Side-chain substitutions in a minibinder against a RinA family phage transcriptional regulator

The target is a RinA family phage transcriptional regulator from Eubacteriales, or possibly one domain of it: MQAEEIMEKKIASAMEVCKKYNRIKADGKKAEAVWKYNLDMAADAKYPKETEMYEEYADKALAGFKASIKWLKIVDRAMRMVLPYEAEQVLIQHFVEGKPLKSIRGGRNQYMSRTTATKYKKIGIQKLADNISSVEADLKKLEETLENSL

The starting binder has 71 residues: MSRRERLAAKLRKYARRYARVVREAGEVLAEIEANGGNPSDEQADELMDLLDEIEYLAERMARVLREMRRV

Predicted starting complex, target first:
């Protein structure tokens, strides 16, 4: 695989990380709720086999919740390392906070044009790809743990 | 089974898990102290997760105890 194709794949992977950020956050909150539900069901269960089943589900859900928190911390750190500041802010405001590109603010809280925001989005994703390249396998494993917990 | 017996069984299940989680938190704390009292980021995260579970279980046990007083 040529160096250009490898980099294109890393950029595509970073884009997917950005796009699923809020889904991972929401799934993490769901896993937390599932954990608490199964703890309460285990406590209410009449039979030991049911108690064991609910406790196993609770442990699995807790693992998923923990995985979501770790995933978010890794991605948050990687986004915060992006330079320039405008690229970092486009990633955070667009993908984490959900703002459309026309509404994004840069340095000194100044509005930037959609064209400028689009340019910094591309730069941000390229830099993010560099920052997460060594941990892509870790991120995928955490995603699988969270998905399997639900 | 009477209501009180059901509540007592519920309390024992929460308490058993509570005791396990407290022991795990103590093991993390002992590791931190053995290394000079400065937790790694991973140790701090693990401890925070364990403390969150302890807090939830404590709240649930208190609820059960209050209900048992009404029986």
């Amino acid at each position: 695989m040529q160096a250009e194709e490898i980099m294109e794949k890393k950029i595509a992977s970073a884009m997917e990380v950005c796009k699923k950020y809020n889904r991972i956050k929401a799934d993490g909150k769901k896993a937390e709720a599932v954990w608490k539900y199964n703890l309460d069901m285990a406590a209410d269960a009449k039979y030991p086999k049911e108690t064991e089943m609910y406790e196993e589900y609770a442990d699995k859900a807790l693992a998923g919740f923990k995985a979501s928190i770790k995933w978010l911390k890794i991605v948050d750190r990687a986004m915060r390392m992006v330079l320039p500041y405008e690229a970092e802010q486009v990633l955070i405001q667009h993908f984490v906070e959900g703002k459309p590109l026309k509404s994004i603010r840069g340095g000194r809280n100044q509005y930037m044009s959609r064209t400028t925001a689009t340019k910094y989005k591309k730069i941000g994703i390229q830099k993010l790809a560099d920052n997460i390249s060594s941990v892509e396998a870790d991120l995928k494993k955490l995603e699988e743990t969270l998905e399997n917990s639900l | 089974m009477s209501r009180r017996e059901r509540l007592a069984a519920k309390l024992r299940k929460y308490a058993r898990r509570y005791a396990r989680v407290v022991r795990e938190a103590g093991e993390v704390l002992a590791e931190i102290e053995a290394n000079g009292g400065n937790p790694s980021d991973e140790q701090a995260d693990e401890l925070m997760d364990l403390l969150d579970e302890i807090e939830y279980l404590a709240e649930r046990m208190a609820r059960v105890l209050r209900e048992m007083r009404r029986v």

The site is mostly helical, and the binder meets it with two helices. On the first, binder Lys10 and Arg17 form salt bridges with target Asp44 and Asp59, while binder Lys13 and Tyr14 sit around target Ala43. On the second, binder Tyr56 and Arg60 converge on target Asp40, and binder Glu53, Asp49 and Asp45 meet target Trp35, Lys66 and Lys73, respectively.

All structures and effects described here are predictions from a structural model, plausible but untested by experiment. Each variant is built on and compared with the incumbent, the best design so far.

With Lys13Arg + Arg17Lys + Glu53Gly on the binder, predicted affinity decreases relative to the starting design. Binder Lys13 normally hydrogen bonds to target Thr51 and the backbone of Ala42 and Ala45, while binder Arg17 lies across target Leu39 and pairs with Asp59. The variant cannot be placed reliably on the target, and no single substitution can be blamed.

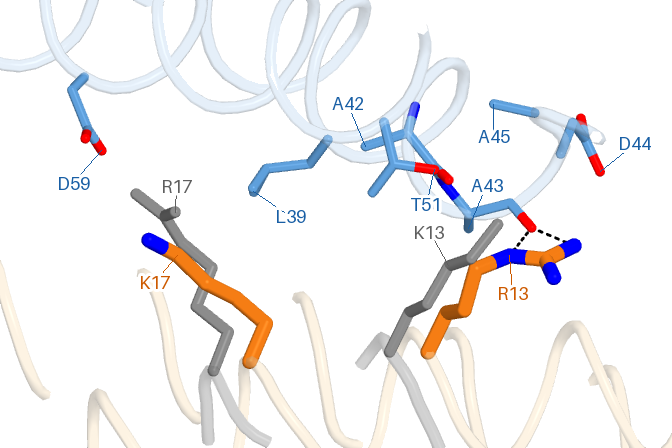
Binder Lys13Arg + Arg17Lys near target Leu39, Ala42, Thr51 and Asp59, with old side chains gray, new ones orange and target residues blue. Each close-up shows one of several predicted models, with close polar atoms joined by dashes; the text follows the consensus of the predictions, so the two can differ.

Per the model, Arg60Tyr probably lowers affinity for the target. Tyrosine has no positive charge to continue the arginine's salt bridge with target Asp40. That may contribute, although the variant's own contacts are uncertain.

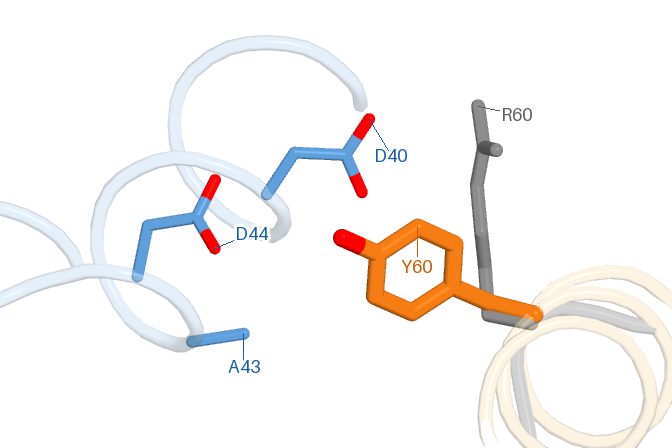
Binder Arg60Tyr, laid onto the earlier design's pose, beside target Asp40, Ala43 and Asp44.

The binder bearing Glu53Gln is predicted to engage the target more tightly than the incumbent does. Glutamine keeps the contact with target Trp35 and also reaches Leu62, and binder Tyr56 now touches that tryptophan too. A neutral amide presumably costs less than a carboxylate to withdraw from water beside these nonpolar side chains. This variant becomes the incumbent.

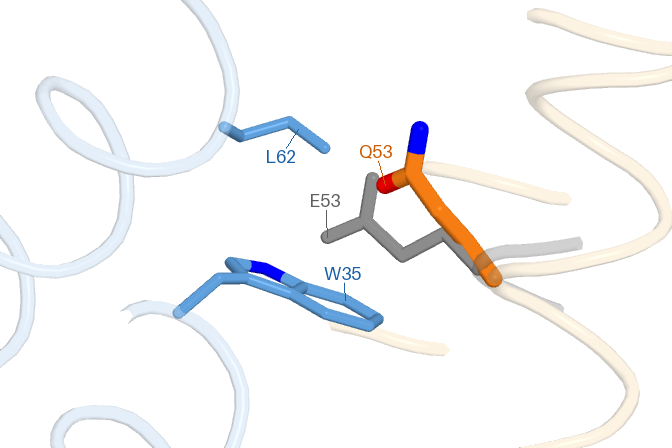
Binder Glu53Gln with target Trp35 and Leu62.

The Arg20Asn variant's computed affinity probably stays about level with the incumbent's. Binder Arg20 forms a salt bridge with target Asp59, whereas the shorter asparagine makes no lasting contact. The bridge seems dispensable, perhaps because binder Arg17 pairs with the same aspartate. The substitution is not carried forward.

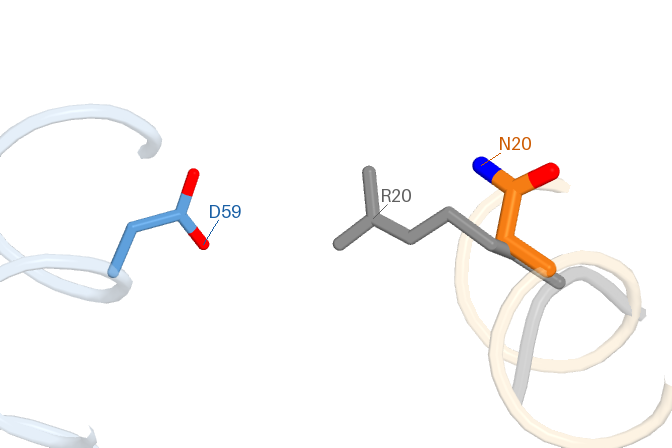
Binder Arg20Asn with target Asp59.

With Lys13Met on the binder, predicted affinity decreases. Methionine rests against target Leu39, Ala42 and Ala43 but gives up the lysine's hydrogen bonds to Thr51 and the backbone. Binder Arg17 gains a salt bridge to target Glu55, apparently too little compensation. The lysine's charged tip seems to offer something that a nonpolar chain of similar length cannot.

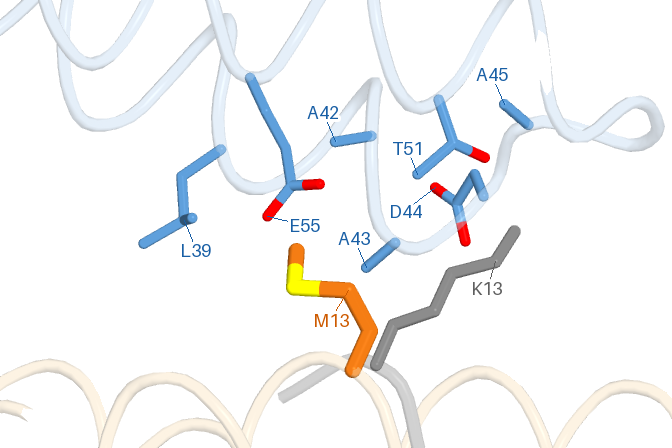
Binder Lys13Met among target Leu39, Ala42, Ala43 and Thr51.

The model suggests that Arg60Ile lowers affinity sharply. The salt bridge to target Asp40 is no longer possible, and no dependable binding arrangement emerges. A branched hydrocarbon is plausibly a poor neighbor for that carboxylate.

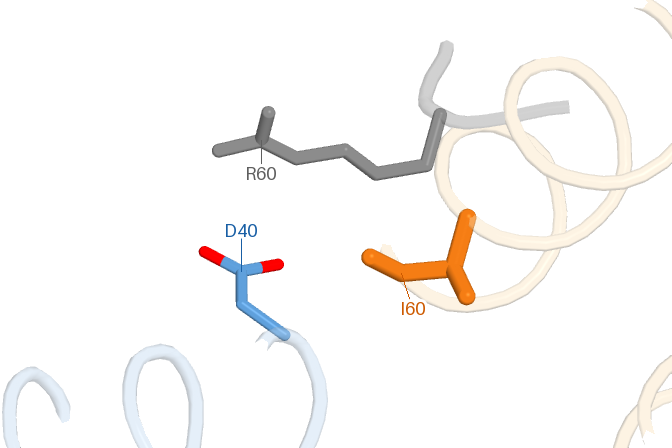
Binder Arg60Ile with target Asp40.

The binder bearing Tyr56Lys is expected to hold the target far less tightly than the incumbent does. The tyrosine lies against target Trp35, Lys36 and Leu39 while hydrogen bonding to Asp40. Where the lysine would sit is unclear, but a flexible, charged chain probably cannot replace the ring's broad surface.

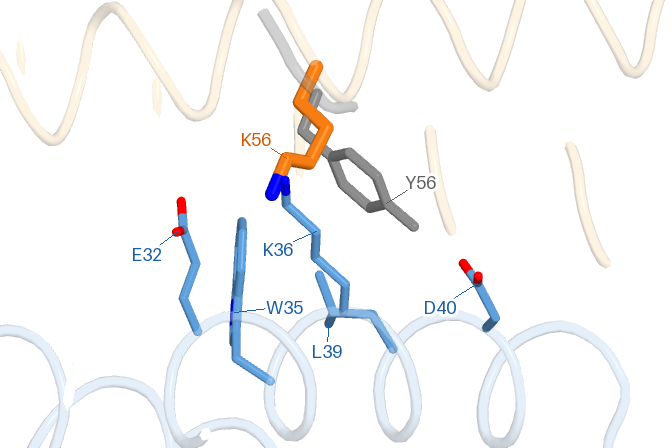
Binder Tyr56Lys, laid onto the earlier design's pose, with target Trp35, Lys36, Leu39 and Asp40.

The Asp45Tyr variant's modelled affinity probably remains close to the incumbent's. Aspartate forms a salt bridge with target Lys73; tyrosine instead leans on that lysine and on target Ile69. Added surface contact appears to balance the lost charge pair, and the incumbent keeps Asp45.

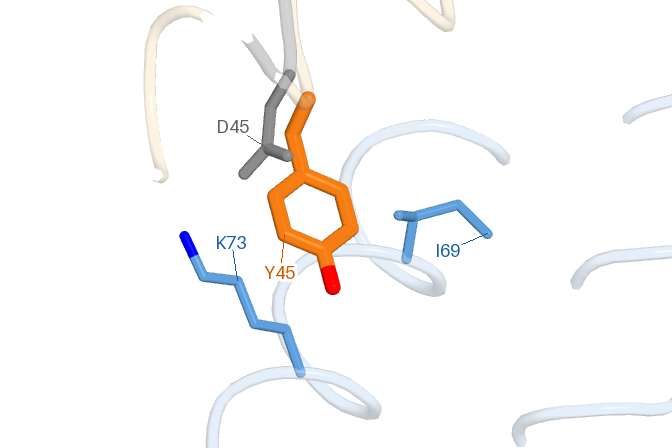
Binder Asp45Tyr with target Ile69 and Lys73.

Placing Lys13Trp on the binder decreases predicted affinity. Tryptophan touches target Leu39, Ala42 and Ala43 and hydrogen bonds to Glu55, while binder Asp41 gains a salt bridge to target Arg77. Yet the lysine's bonds to the target backbone and Thr51 are gone. As with methionine, the new contacts seem worth less than those they displace.

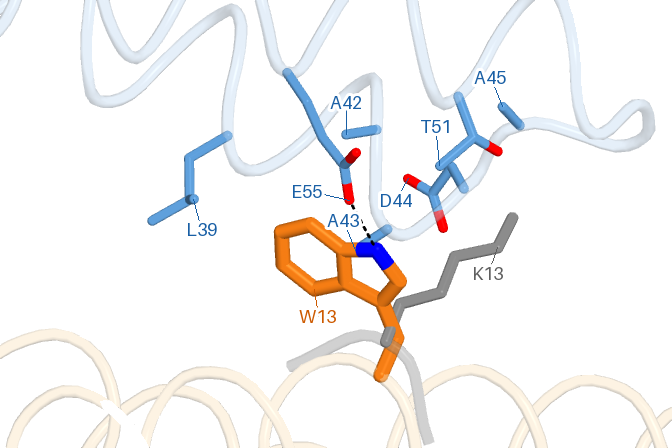
Binder Lys13Trp among target Leu39, Ala42, Ala43 and Glu55.

Per the model, Lys13Glu probably lowers affinity a great deal. The lysine sits where a target helix gives way to a loop, and the exposed backbone carbonyls at such helix ends favor positively charged hydrogen-bond donors. Glutamate is a negatively charged acceptor, which may be why the model finds no convincing fit.

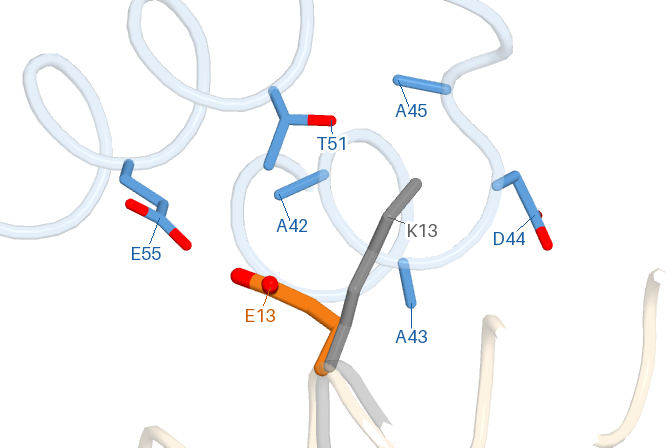
Binder Lys13Glu near target Ala42, Ala45, Thr51 and Glu55.

The binder bearing Arg17Asp is predicted to engage the target much less tightly than the incumbent does. Arginine spans target Leu39 and pairs with Asp59. The variant's placement is unresolved, but aspartate would likely lack that reach and bring a repelling charge near target Glu55 and Asp59.

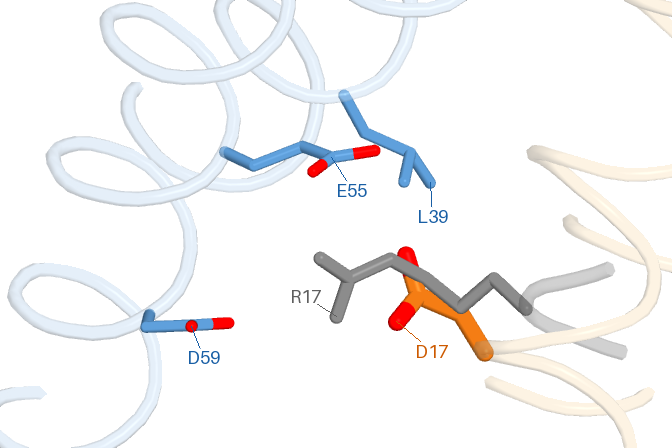
Binder Arg17Asp with target Leu39, Glu55 and Asp59.

The Tyr14Lys variant's computed affinity probably sinks far below the incumbent's. Tyrosine hydrogen bonds to target Asp40 and covers Ala43. Lysine could in principle pair with the aspartate, yet no trustworthy complex results, suggesting that the ring's shape matters more here than a complementary charge.

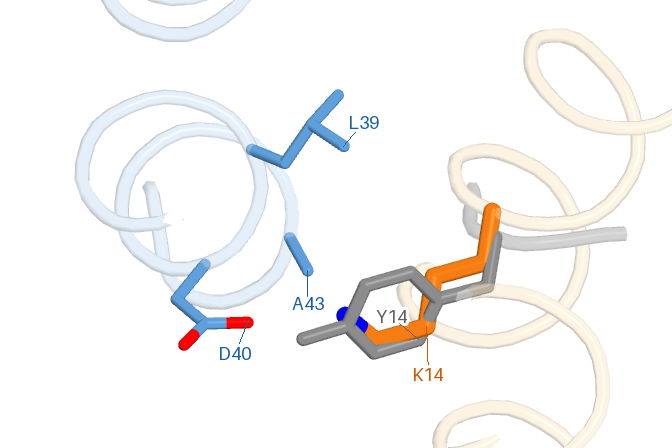
Binder Tyr14Lys with target Leu39, Asp40 and Ala43.

With Lys13Ser + Arg20Met + Arg60Tyr on the binder, predicted affinity falls steeply. Serine is probably too short to reproduce the lysine's hydrogen bonds, and the arginines' salt bridges to target Asp59 and Asp40 are forfeited. The new contacts cannot be read reliably, and although Arg60Tyr is unfavorable alone, its share of this loss is unknown.

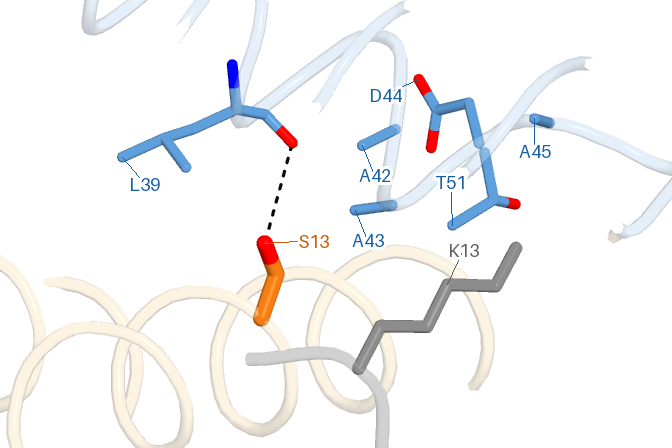
Binder Lys13Ser near target Ala42, Ala43, Ala45 and Thr51.

According to the model, Tyr14Phe + Leu57Gln + Arg60Val probably lowers affinity. Phenylalanine contacts target Ala42 and Ala43 but lacks the hydroxyl that bonds to Asp40, and valine only grazes that aspartate. Glutamine meets target Trp35, whereas the leucine merely brushes Leu39. The whole binder also shifts: its Arg6 and Lys10 gain hydrogen bonds to the target backbone, but Lys10 loses target Asp44, and binder Lys13 loses its hold on target Ala42 and Ala43. The cost may therefore be spread across the interface.

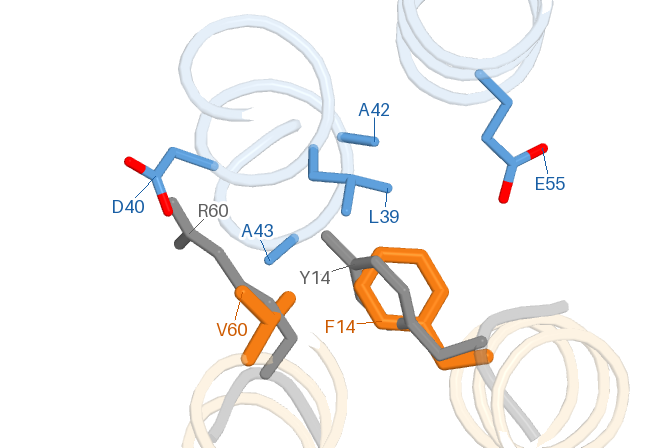
Binder Tyr14Phe + Arg60Val near target Asp40, Ala42 and Ala43, with the old binder laid onto the new pose.

The binder bearing Lys13Ser + Glu46Tyr + Tyr56Asp is expected to bind far more weakly than the incumbent. Binder Glu46 has no stable partner, so the likelier causes are the loss of the lysine's hydrogen bonds and the exchange of a ring for a negative charge beside target Asp40. The model settles on no clear arrangement, and the effects cannot be separated.

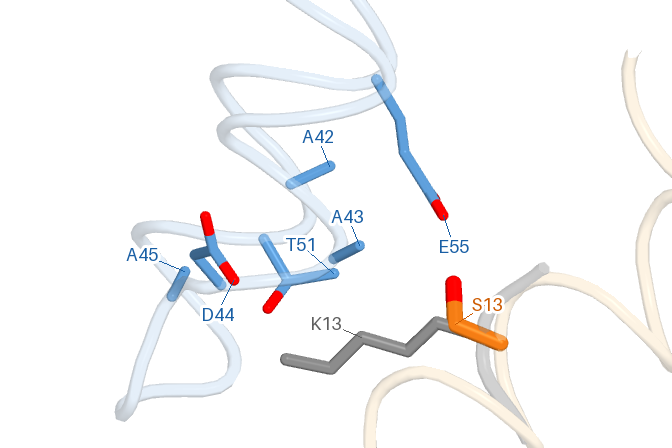
Binder Lys13Ser, laid onto the earlier design's pose, near target Ala42, Ala45 and Thr51.

The Asp49Ile variant's predicted affinity probably rises far above the incumbent's. Aspartate forms a salt bridge with target Lys66; isoleucine stays against that lysine and also contacts target Phe65 and Ile69. Covering this nonpolar patch likely repays much more than the charge pair, since salt bridges at a surface must compete with water. The variant, which retains Glu53Gln, becomes the incumbent.

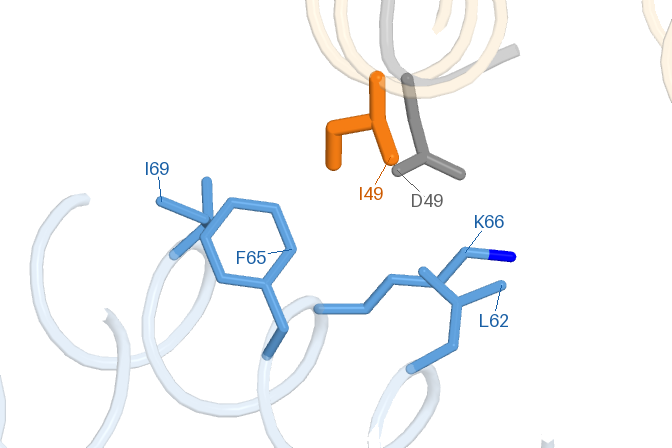
Binder Asp49Ile with target Leu62, Phe65, Lys66 and Ile69.

With Asp52Met + Arg60Gln + Arg63Glu on the binder, predicted affinity increases, and all three are kept. Binder Asp52 has no persistent contact, but methionine reaches target Trp35 and Phe65. Glutamine gives up the salt bridge and only skims target Asp40, and binder position 63 stays unengaged. The backbone of binder Asp41 also gains a hydrogen bond to target Lys73. Methionine against aromatic rings is an appealing explanation, but no variant tests it alone.

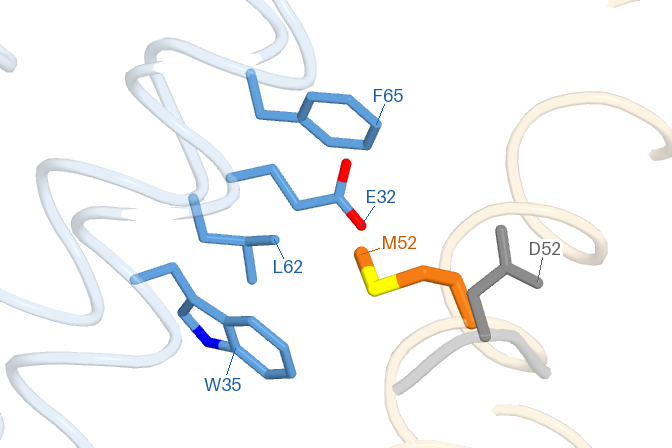
Binder Asp52Met with target Glu32, Trp35, Leu62 and Phe65.

The best design overall carries Asp49Ile + Asp52Met + Glu53Gln + Arg60Gln + Arg63Glu and is predicted to bind far better than the start, through a confidently modelled interface: MSRRERLAAKLRKYARRYARVVREAGEVLAEIEANGGNPSDEQADELMILLMQIEYLAEQMAEVLREMRRV

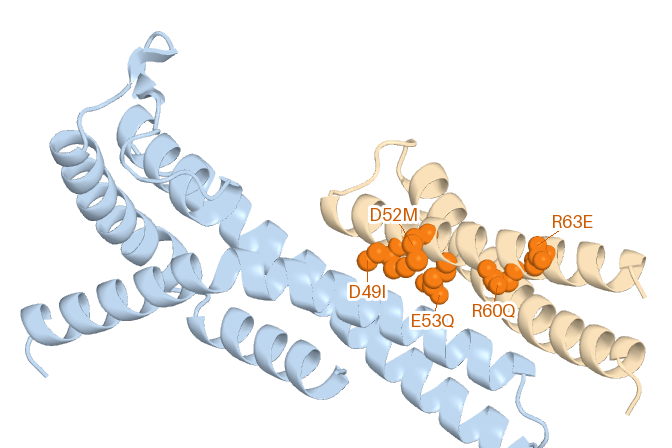
The whole final complex, with the target pale blue, the binder pale orange and side chains that differ from the start as orange spheres.

On the binder's first helix, the predictions favor positive charges and hydrogen-bond donors. Binder Lys13 suits the target backbone around Ala42 to Ala45, and methionine, tryptophan and especially glutamate do worse there. Binder Tyr14 serves target Asp40, while binder Lys10, Arg16 and Arg17 pair with target Asp44, Glu55 and Asp59 in the final complex, though positions 10 and 16 are untested.

On the second helix, they favor uncharged side chains over target Trp35, Leu62 and Phe65: isoleucine at binder position 49, glutamine at 53, tyrosine at 56 and possibly methionine at 52. The salt bridges from binder positions 20 and 45 appear replaceable, and position 60 accepts glutamine, at least alongside other substitutions. The predictions argue against acids at binder positions 13 and 17, lysine in place of Tyr14 or Tyr56, and tyrosine or isoleucine at 60.